Q: What are the two sequences?

A: The target is an LprI-like lysozyme inhibitor N-terminal domain-containing protein from Pseudomonadota: MAMKLIFGLMFFTCSLCYAESSLLDVCSPEVVDSQGVYECSKKKSKEADLELNNAYRELNDKVSVDYKADPLLGDELKSHIKKSQRAWIVLRDENCAIESFVTPSGTQAFETSMNYCIARESILRVRYLRGLKF

The starting design is an 86-residue minibinder: SEEVLKELRRLRERMKKAKTDEEVAEVIDDLRALLEEEKEKAGSEDAKLRYKIYIQFIEEVKRLPELEKKIDLMLEFFTRLIAATQ

Predicted complex (target, then binder):
């Protein structure tokens, strides 16, 4: 099966290339406008979750380095970071439920709205975590 | 806007009176046209995204097989959308 033939068809018929993320960007304006926003929302949420987890890990590693002279003080700071993150996740999820309230829970549209809100807020949180000074 | 609110309330009243899949589909199609128009006029990407999500929802409802469930979901959505637009 020639790659050139598949390439042409895959760009004009999403049903032929929906399984290949590298060949079709589910978040491109053309795909989002023609096929809905659900798959893009899932991608955005997953990417934001990964970045948030990375930022949280980086912050804990920074504390270990910066407070190596007083590890007990570093442990106290890490405890605040952990509690802050857990409280923030609860707040994020409830605030996103507020924003998503117009669409009924249990629907794909509600999940789409939740995913976009979670992605947006999580990226803002990443910036906050990476900007912390102590 | 007041014009959008007036049209939303008119569409909700049409949905309350709908008795057939065809009547429900007509209301949904008219609502989609309004949402598409509002999406194009929206001044931010966040606002455009909200309209896309609303369009996804009403298309999801339109595909449901049960007439009464379609009507109930649309009436609930109209109530929430009207409240969000006021």
């Amino acid at each position: 099966m020639a790659m050139k033939l598949i390439f042409g068809l895959m760009f004009f018929t999403c049903s032929l290339c929906y399984a290949e993320s590298s060949l079709l960007d589910v978040c491109s304006p053309e795909v989002v406008d023609s096929q809905g926003v659900y798959e893009c929302s899932k991608k955005k949420s997953k990417e934001a979750d990964l970045e948030l987890n990375n930022a949280y890990r980086e912050l804990n590693d920074k504390v270990s380095v910066d407070y190596k002279a007083d590890p007990l003080l570093g442990d106290e700071l890490k405890s605040h970071i952990k509690k802050s993150q857990r409280a923030w996740i609860v707040l994020r999820d409830e605030n996103c439920a507020i924003e998503s309230f117009v669409t009924p829970s249990g629907t794909q549209a509600f999940e789409t709205s939740m995913n976009y809100c979670i992605a947006r807020e999580s990226i803002l949180r990443v910036r906050y975590l990476r900007g912390l000074k102590f | 806007s007041e014009e959008v609110l007036k049209e939303l309330r008119r569409l909700r009243e049409r949905m309350k009176k709908a008795k057939t899949d065809e009547e429900v589909a007509e209301v949904i199609d008219d609502l989609r046209a309004l949402l598409e128009e509002e999406k194009e006029k929206a001044g931010s990407e966040d606002a455009k995204l909200r309209y896309k999500i609303y369009i996804q929802f009403i298309e999801e409802v339109k595909r449901l097989p049960e007439l009464e469930k379609k009507i109930d979901l649309m009436l609930e959505f109209f109530t929430r959308l009207i409240a969000a637009t006021q």

Q: Where do they meet?

A: The target offers helical surfaces around S34–Y38 and Q108–Y116, plus loop residues V32, D33 and F101–T107. The binder's third helix, including L49, I53, Q56, F57 and E60, lies against the helical part, while Y54 and the fourth helix's F77 and R80 meet target V102. All structures and binding effects here come from computation, not measurement.

Q: With the starting design as the baseline, is the effect of the binder mutations L49V/I53L/F77L on affinity positive, negative, or null?

A: Strongly negative, by prediction. In the baseline, L49 rests on target Y116, I53 on target A109, T112 and S113, and F77 on target V102. The mutant has no reliable placement, which suggests that staying hydrophobic is not enough and side-chain size or shape matters.

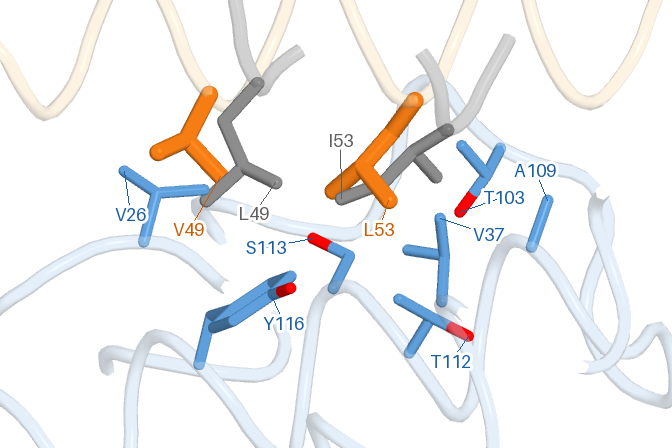
I53L and L49V near target A109, T112, S113 and Y116, with old side chains gray, new ones orange and target residues blue. Throughout, dashed lines are the polar contacts of just the one model drawn; only those that persist from model to model count as bonds in the text.

Q: Rate K52A/Q56L as positive, negative, or null for predicted affinity.

A: Null, most likely, so the baseline stays. A52 gives up lysine's salt bridge to target D33 and only grazes target V37. L56 replaces hydrogen bonds to target Q108 and T112 with packing against them, S34 and A109. Either those polar contacts are worth little, or the new packing offsets their loss.

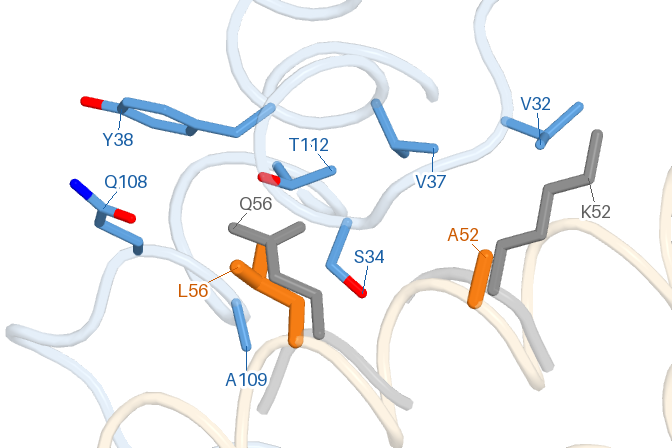
Q56L and K52A beside target S34, V37, Q108 and T112.

Q: Would Q56I/E60N/L81A help or hurt the interaction with the target?

A: Hurt, the prediction says, and the binding pose becomes uncertain. Isoleucine cannot make Q56's hydrogen bonds, and the shorter asparagine may not reach the backbone of target Q108 and A109 as E60 does. L81 only brushes target V102 to begin with.

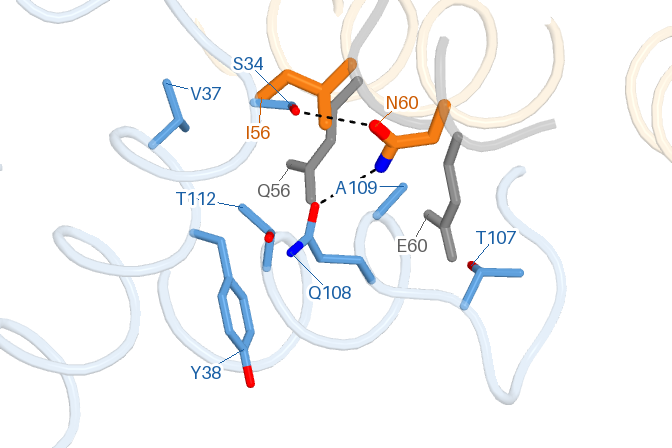
Q56I and E60N with target S34, Q108, A109 and T112.

Q: Is the expected effect of Y54F/F77A positive, negative, or null?

A: Very negative, with no dependable pose. Both original rings lean on target V102. The mutant drops a hydroxyl at 54 and the whole ring at 77, plausibly leaving that valine poorly covered.

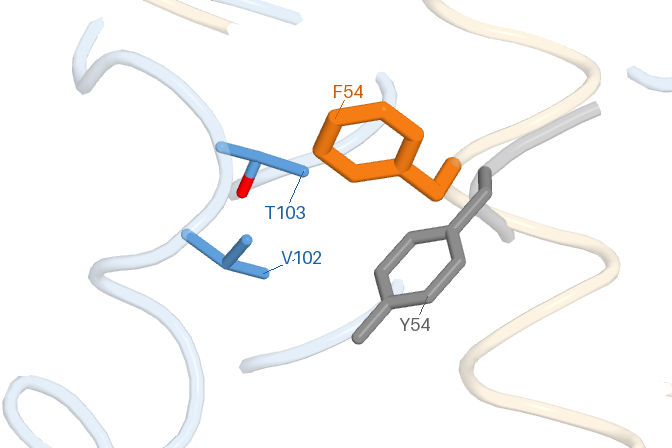
Y54F next to target V102 and T103.

Q: Rate L49I/F77Y for predicted affinity.

A: Negative, most likely. Isoleucine branches closer to the backbone than the leucine touching target Y116, and tyrosine adds a polar hydroxyl to the ring touching target V102. Either could spoil the fit, but the complex is too uncertain to say which.

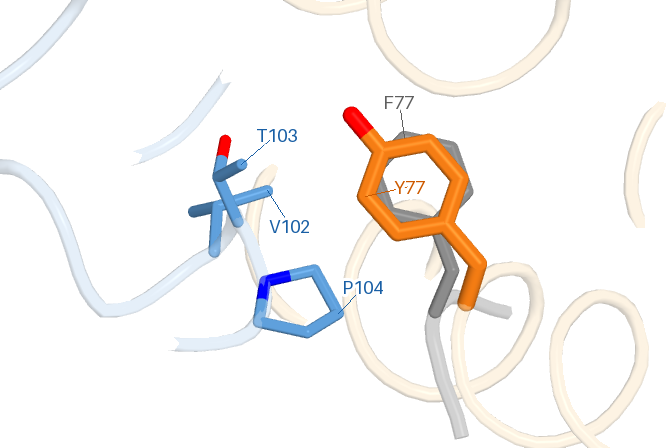
F77Y beside target V102, T103 and P104.

Q: Would Q56N/R80P/A84V help or hurt?

A: It is predicted to hurt, and no clear pose emerges. Asparagine shortens the side chain that reaches target Q108 and T112. Proline removes R80's packing on target F101 and V102 and probably distorts the fourth helix. A84 has only marginal contact with target V102.

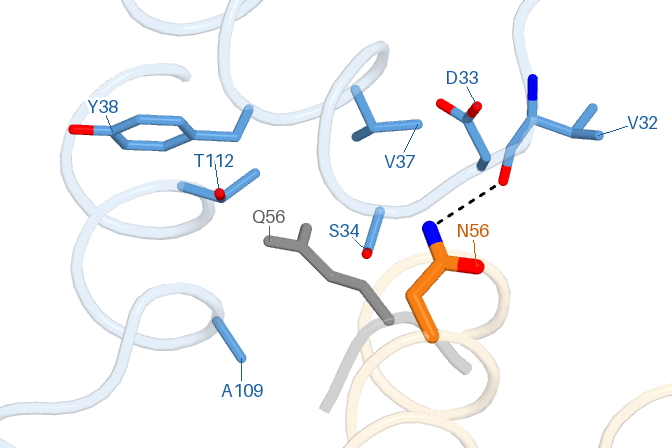
Q56N among target S34, V37, A109 and T112.

Q: Is the computed effect of K52P/Y54W/E60K positive, negative, or null?

A: Strongly negative, with no trustworthy placement. Proline enters the third helix where K52 pairs with target D33, and tryptophan enlarges the ring on target V102. Lysine at 60 cannot accept hydrogen bonds from the target backbone as glutamate can. Any of these might be enough.

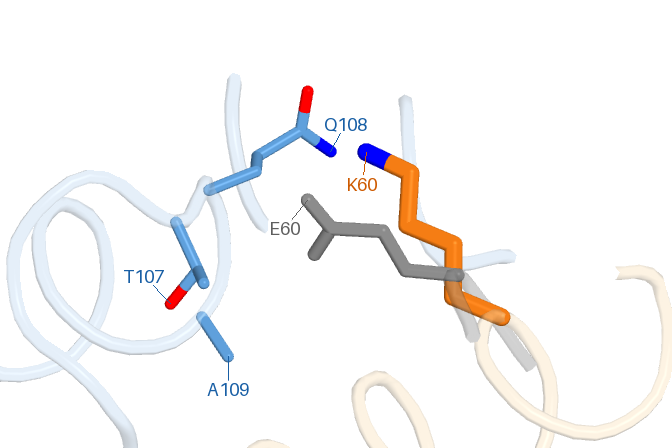
E60K facing target T107, Q108 and A109.

Q: Rate F57N/E60D/L73F for affinity.

A: Very negative, most likely, and the model cannot settle on a pose. F57 covers target P104, T107 and A109, which a small polar asparagine would struggle to do. Aspartate keeps E60's charge with less reach, and phenylalanine adds bulk where L73 skims target P104.

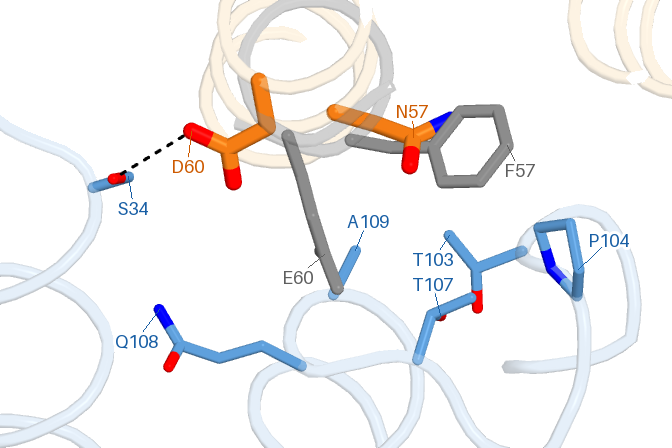
F57N and E60D near target P104, T107, Q108 and A109.

Q: Would Q56F help or hurt?

A: Help, by prediction, and it becomes the baseline. Glutamine's hydrogen bonds give way to a ring that packs on target S34, Q35, V37, Y38, Q108 and A109. Binder Y54 also gains target T103, although K52 loses target V37 and E60 loses target Q108. Broader packing between the target helices appears to outweigh those losses.

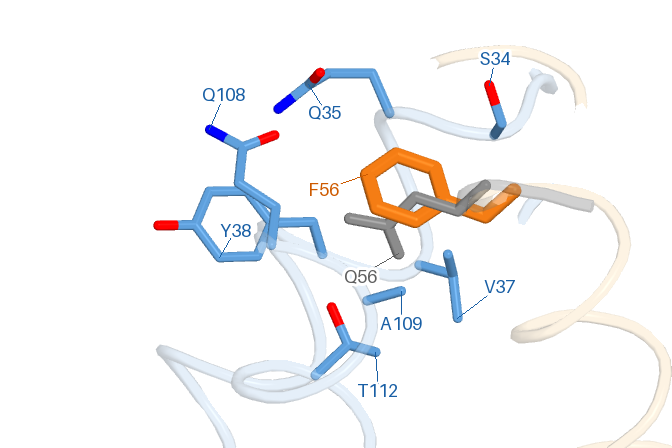
Q56F amid target S34, Q35, V37, Y38, Q108 and A109.

Q: Is the predicted effect of I53F/F56H/L81D positive, negative, or null?

A: Negative. F53 trades target A109 for Y116. H56 hydrogen-bonds to target T112 but leaves Q35, V37 and Y38, and D81 puts a charge where leucine now packs on target V102, hardly touching it. Binder E60 regains target Q108, which apparently cannot repay the lost nonpolar contact.

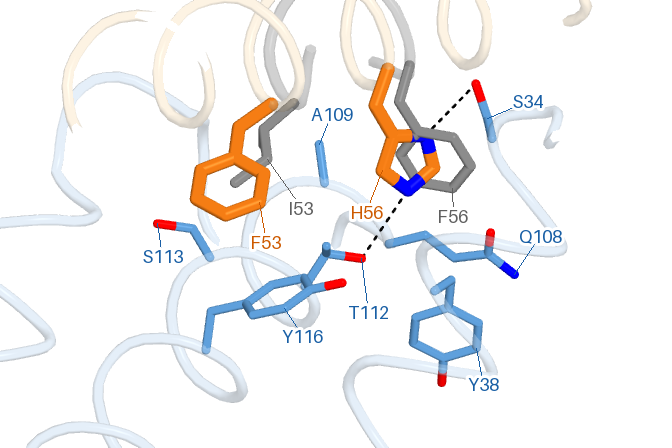
F56H and I53F with target S34, A109, T112 and Y116.

Q: Rate D46N/K52M/Y54R for predicted affinity.

A: Strongly negative, most likely, with no credible pose. D46 only grazes target R120, and K52 has no lasting target contact in this baseline. Suspicion therefore falls on Y54R, which swaps the ring on target V102 and T103 for a flexible, charged chain, though that is an inference.

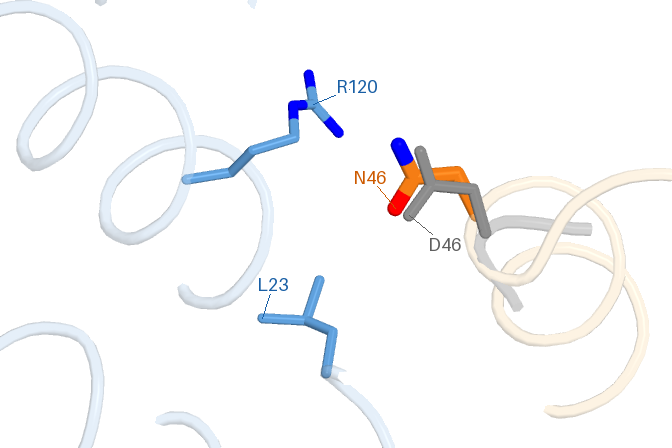
D46N near target L23 and R120.

Q: Would Y54I/F56L help or hurt?

A: Hurt, according to the model. I54 scarcely reaches target V102 and T103, and L56 sits against target D33, S34 and V37. Binder F77 and L81 both come off target V102, while D46 and R50 form salt bridges with target R120 and E99. The binder seems to shift, and the new charge pairs do not compensate.

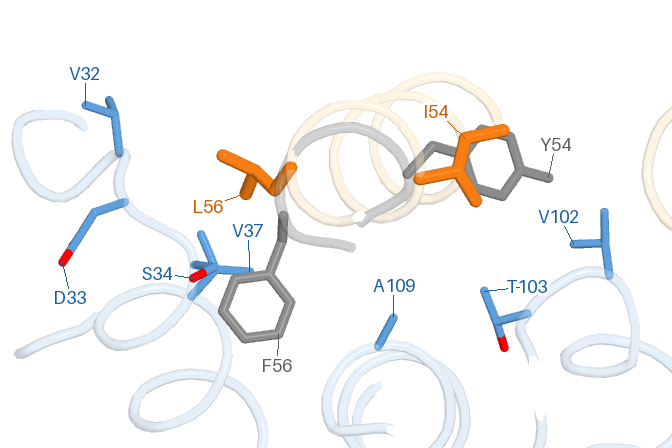
F56L and Y54I with target D33, S34, V37, V102 and T103.

Q: Is the effect of F56L/R80K on affinity positive, negative, or null?

A: Strongly positive, by prediction, making this the baseline. L56 packs more compactly than phenylalanine, on target S34, A109 and T112, and binder E60 recovers its backbone hydrogen bond to target Q108. Where R80 touched just target V102, K80 also packs on target F101 and hydrogen-bonds to its backbone. Leucine at 56 has now appeared in neutral, harmful and helpful mutants, so its companions evidently matter.

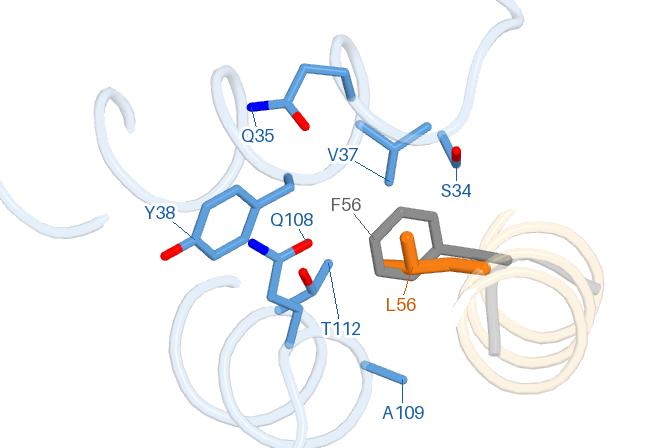
F56L among target S34, Y38, A109 and T112.

Q: Rate L56K/F57W for affinity.

A: Very negative, most likely, leaving the pose unresolved. Lysine brings a charge to leucine's place against target A109 and T112, and tryptophan may be too large for phenylalanine's spot on target P104, T107 and A109.

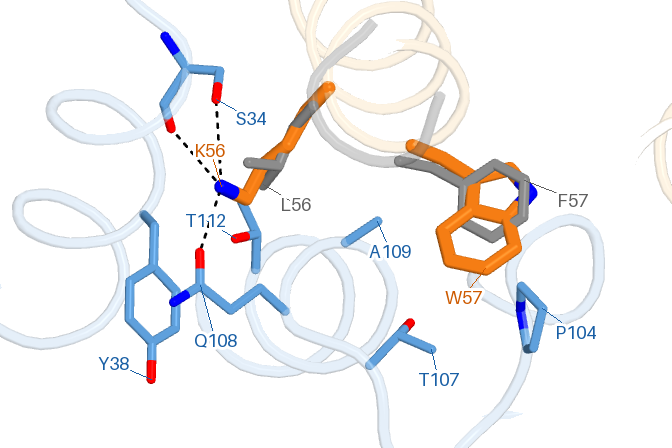
L56K and F57W near target P104, T107, A109 and T112.

Q: Would D21S help or hurt?

A: Neither, really, in the prediction, so it is not kept. Position 21 lies on the binder's second helix, and neither aspartate nor serine engages the target there.

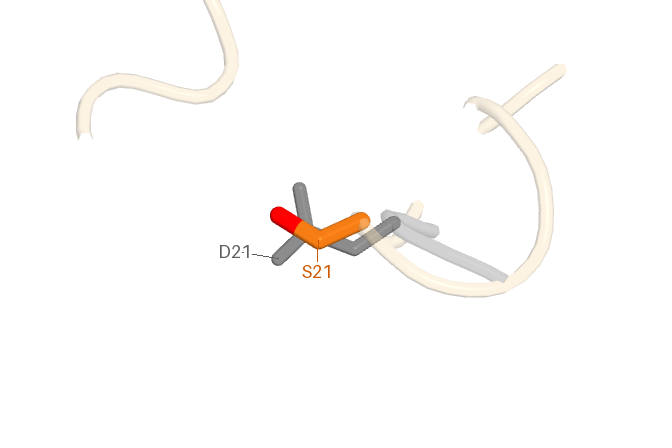
D21S, with no target residue close enough to be drawn.

Q: Is the expected effect of K52T/I58V/L81Y positive, negative, or null?

A: Positive, and all are carried into the baseline. T52 keeps lysine's contact with target V37 and adds S34. Position 58 stays away from the target, and Y81 touches target V102 less than leucine did. Binder F77 gains target P104, while L56 loses target T112. A slightly better seating is plausible, but no single mutation can take the credit.

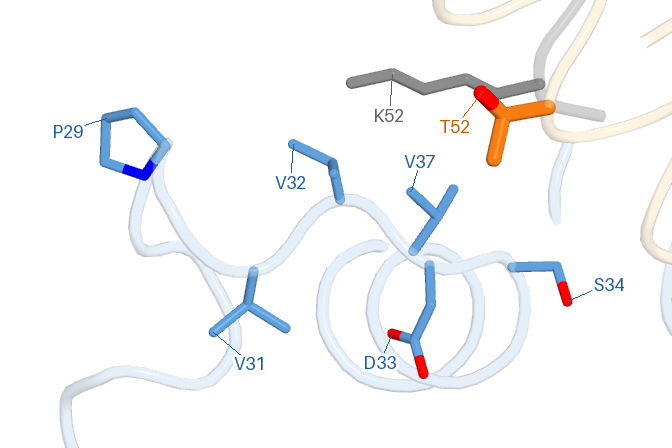
K52T beside target V32, D33, S34 and V37.

Q: Rate E60Y for predicted affinity.

A: Strongly negative, most likely. Tyrosine still touches target T107 but loses the packing on Q108 and the hydrogen bonds to the Q108 and A109 backbone. Glutamate probably caps the start of that target helix, where backbone NH groups need an acceptor. That also fits the poor results of mutants carrying N60, D60 or K60.

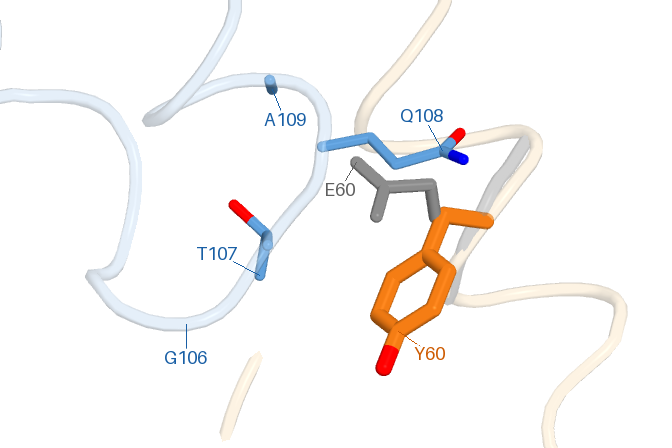
E60Y facing target T107, Q108 and A109.

Q: Would K80R help or hurt?

A: It is predicted to hurt, so lysine stays. Arginine makes the same contacts with target F101 and V102, including the backbone hydrogen bond, so those do not explain the drop. Binder F77 does lose target P104, perhaps displaced by the bulkier group. This reversal suggests that lysine contributed to the gain from F56L/R80K.

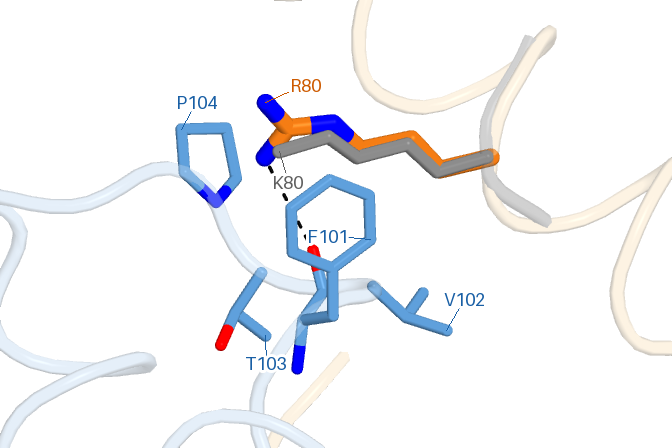
K80R beside target F101, V102 and P104.

Q: Which design comes out best overall?

A: The one carrying K52T/Q56L/I58V/R80K/L81Y, with a confidently modelled interface and far better predicted binding than the start: SEEVLKELRRLRERMKKAKTDEEVAEVIDDLRALLEEEKEKAGSEDAKLRYTIYILFVEEVKRLPELEKKIDLMLEFFTKYIAATQ

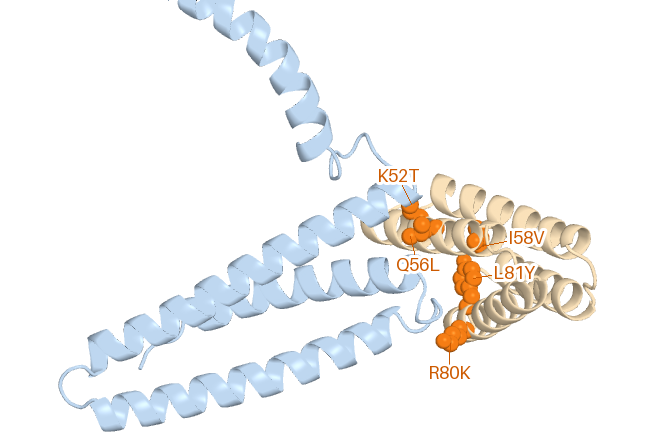
The final complex, with the target pale blue, the binder pale orange and side chains that differ from the start as orange spheres.

Q: What does this target want from a binder?

A: The predictions favor nonpolar packing bordered by hydrogen bonds to the target's backbone. The clearest preferences are glutamate at binder position 60, reaching target Q108 and A109, and lysine over arginine at 80, against target F101 and V102. Position 56 does well with a hydrophobic side chain near target S34 and A109: phenylalanine beats glutamine, and leucine serves best alongside K80. Threonine suits 52, where the salt bridge to target D33 looks dispensable.

The predictions also favor keeping binder L49 on target Y116, I53 on target A109, T112 and S113, and the rings of Y54, F57 and F77 over the target's V102–T107 loop, although these were only changed in combinations. They argue against resizing those side chains, putting charges into the packed patches, placing proline in the interface helices, or replacing E60.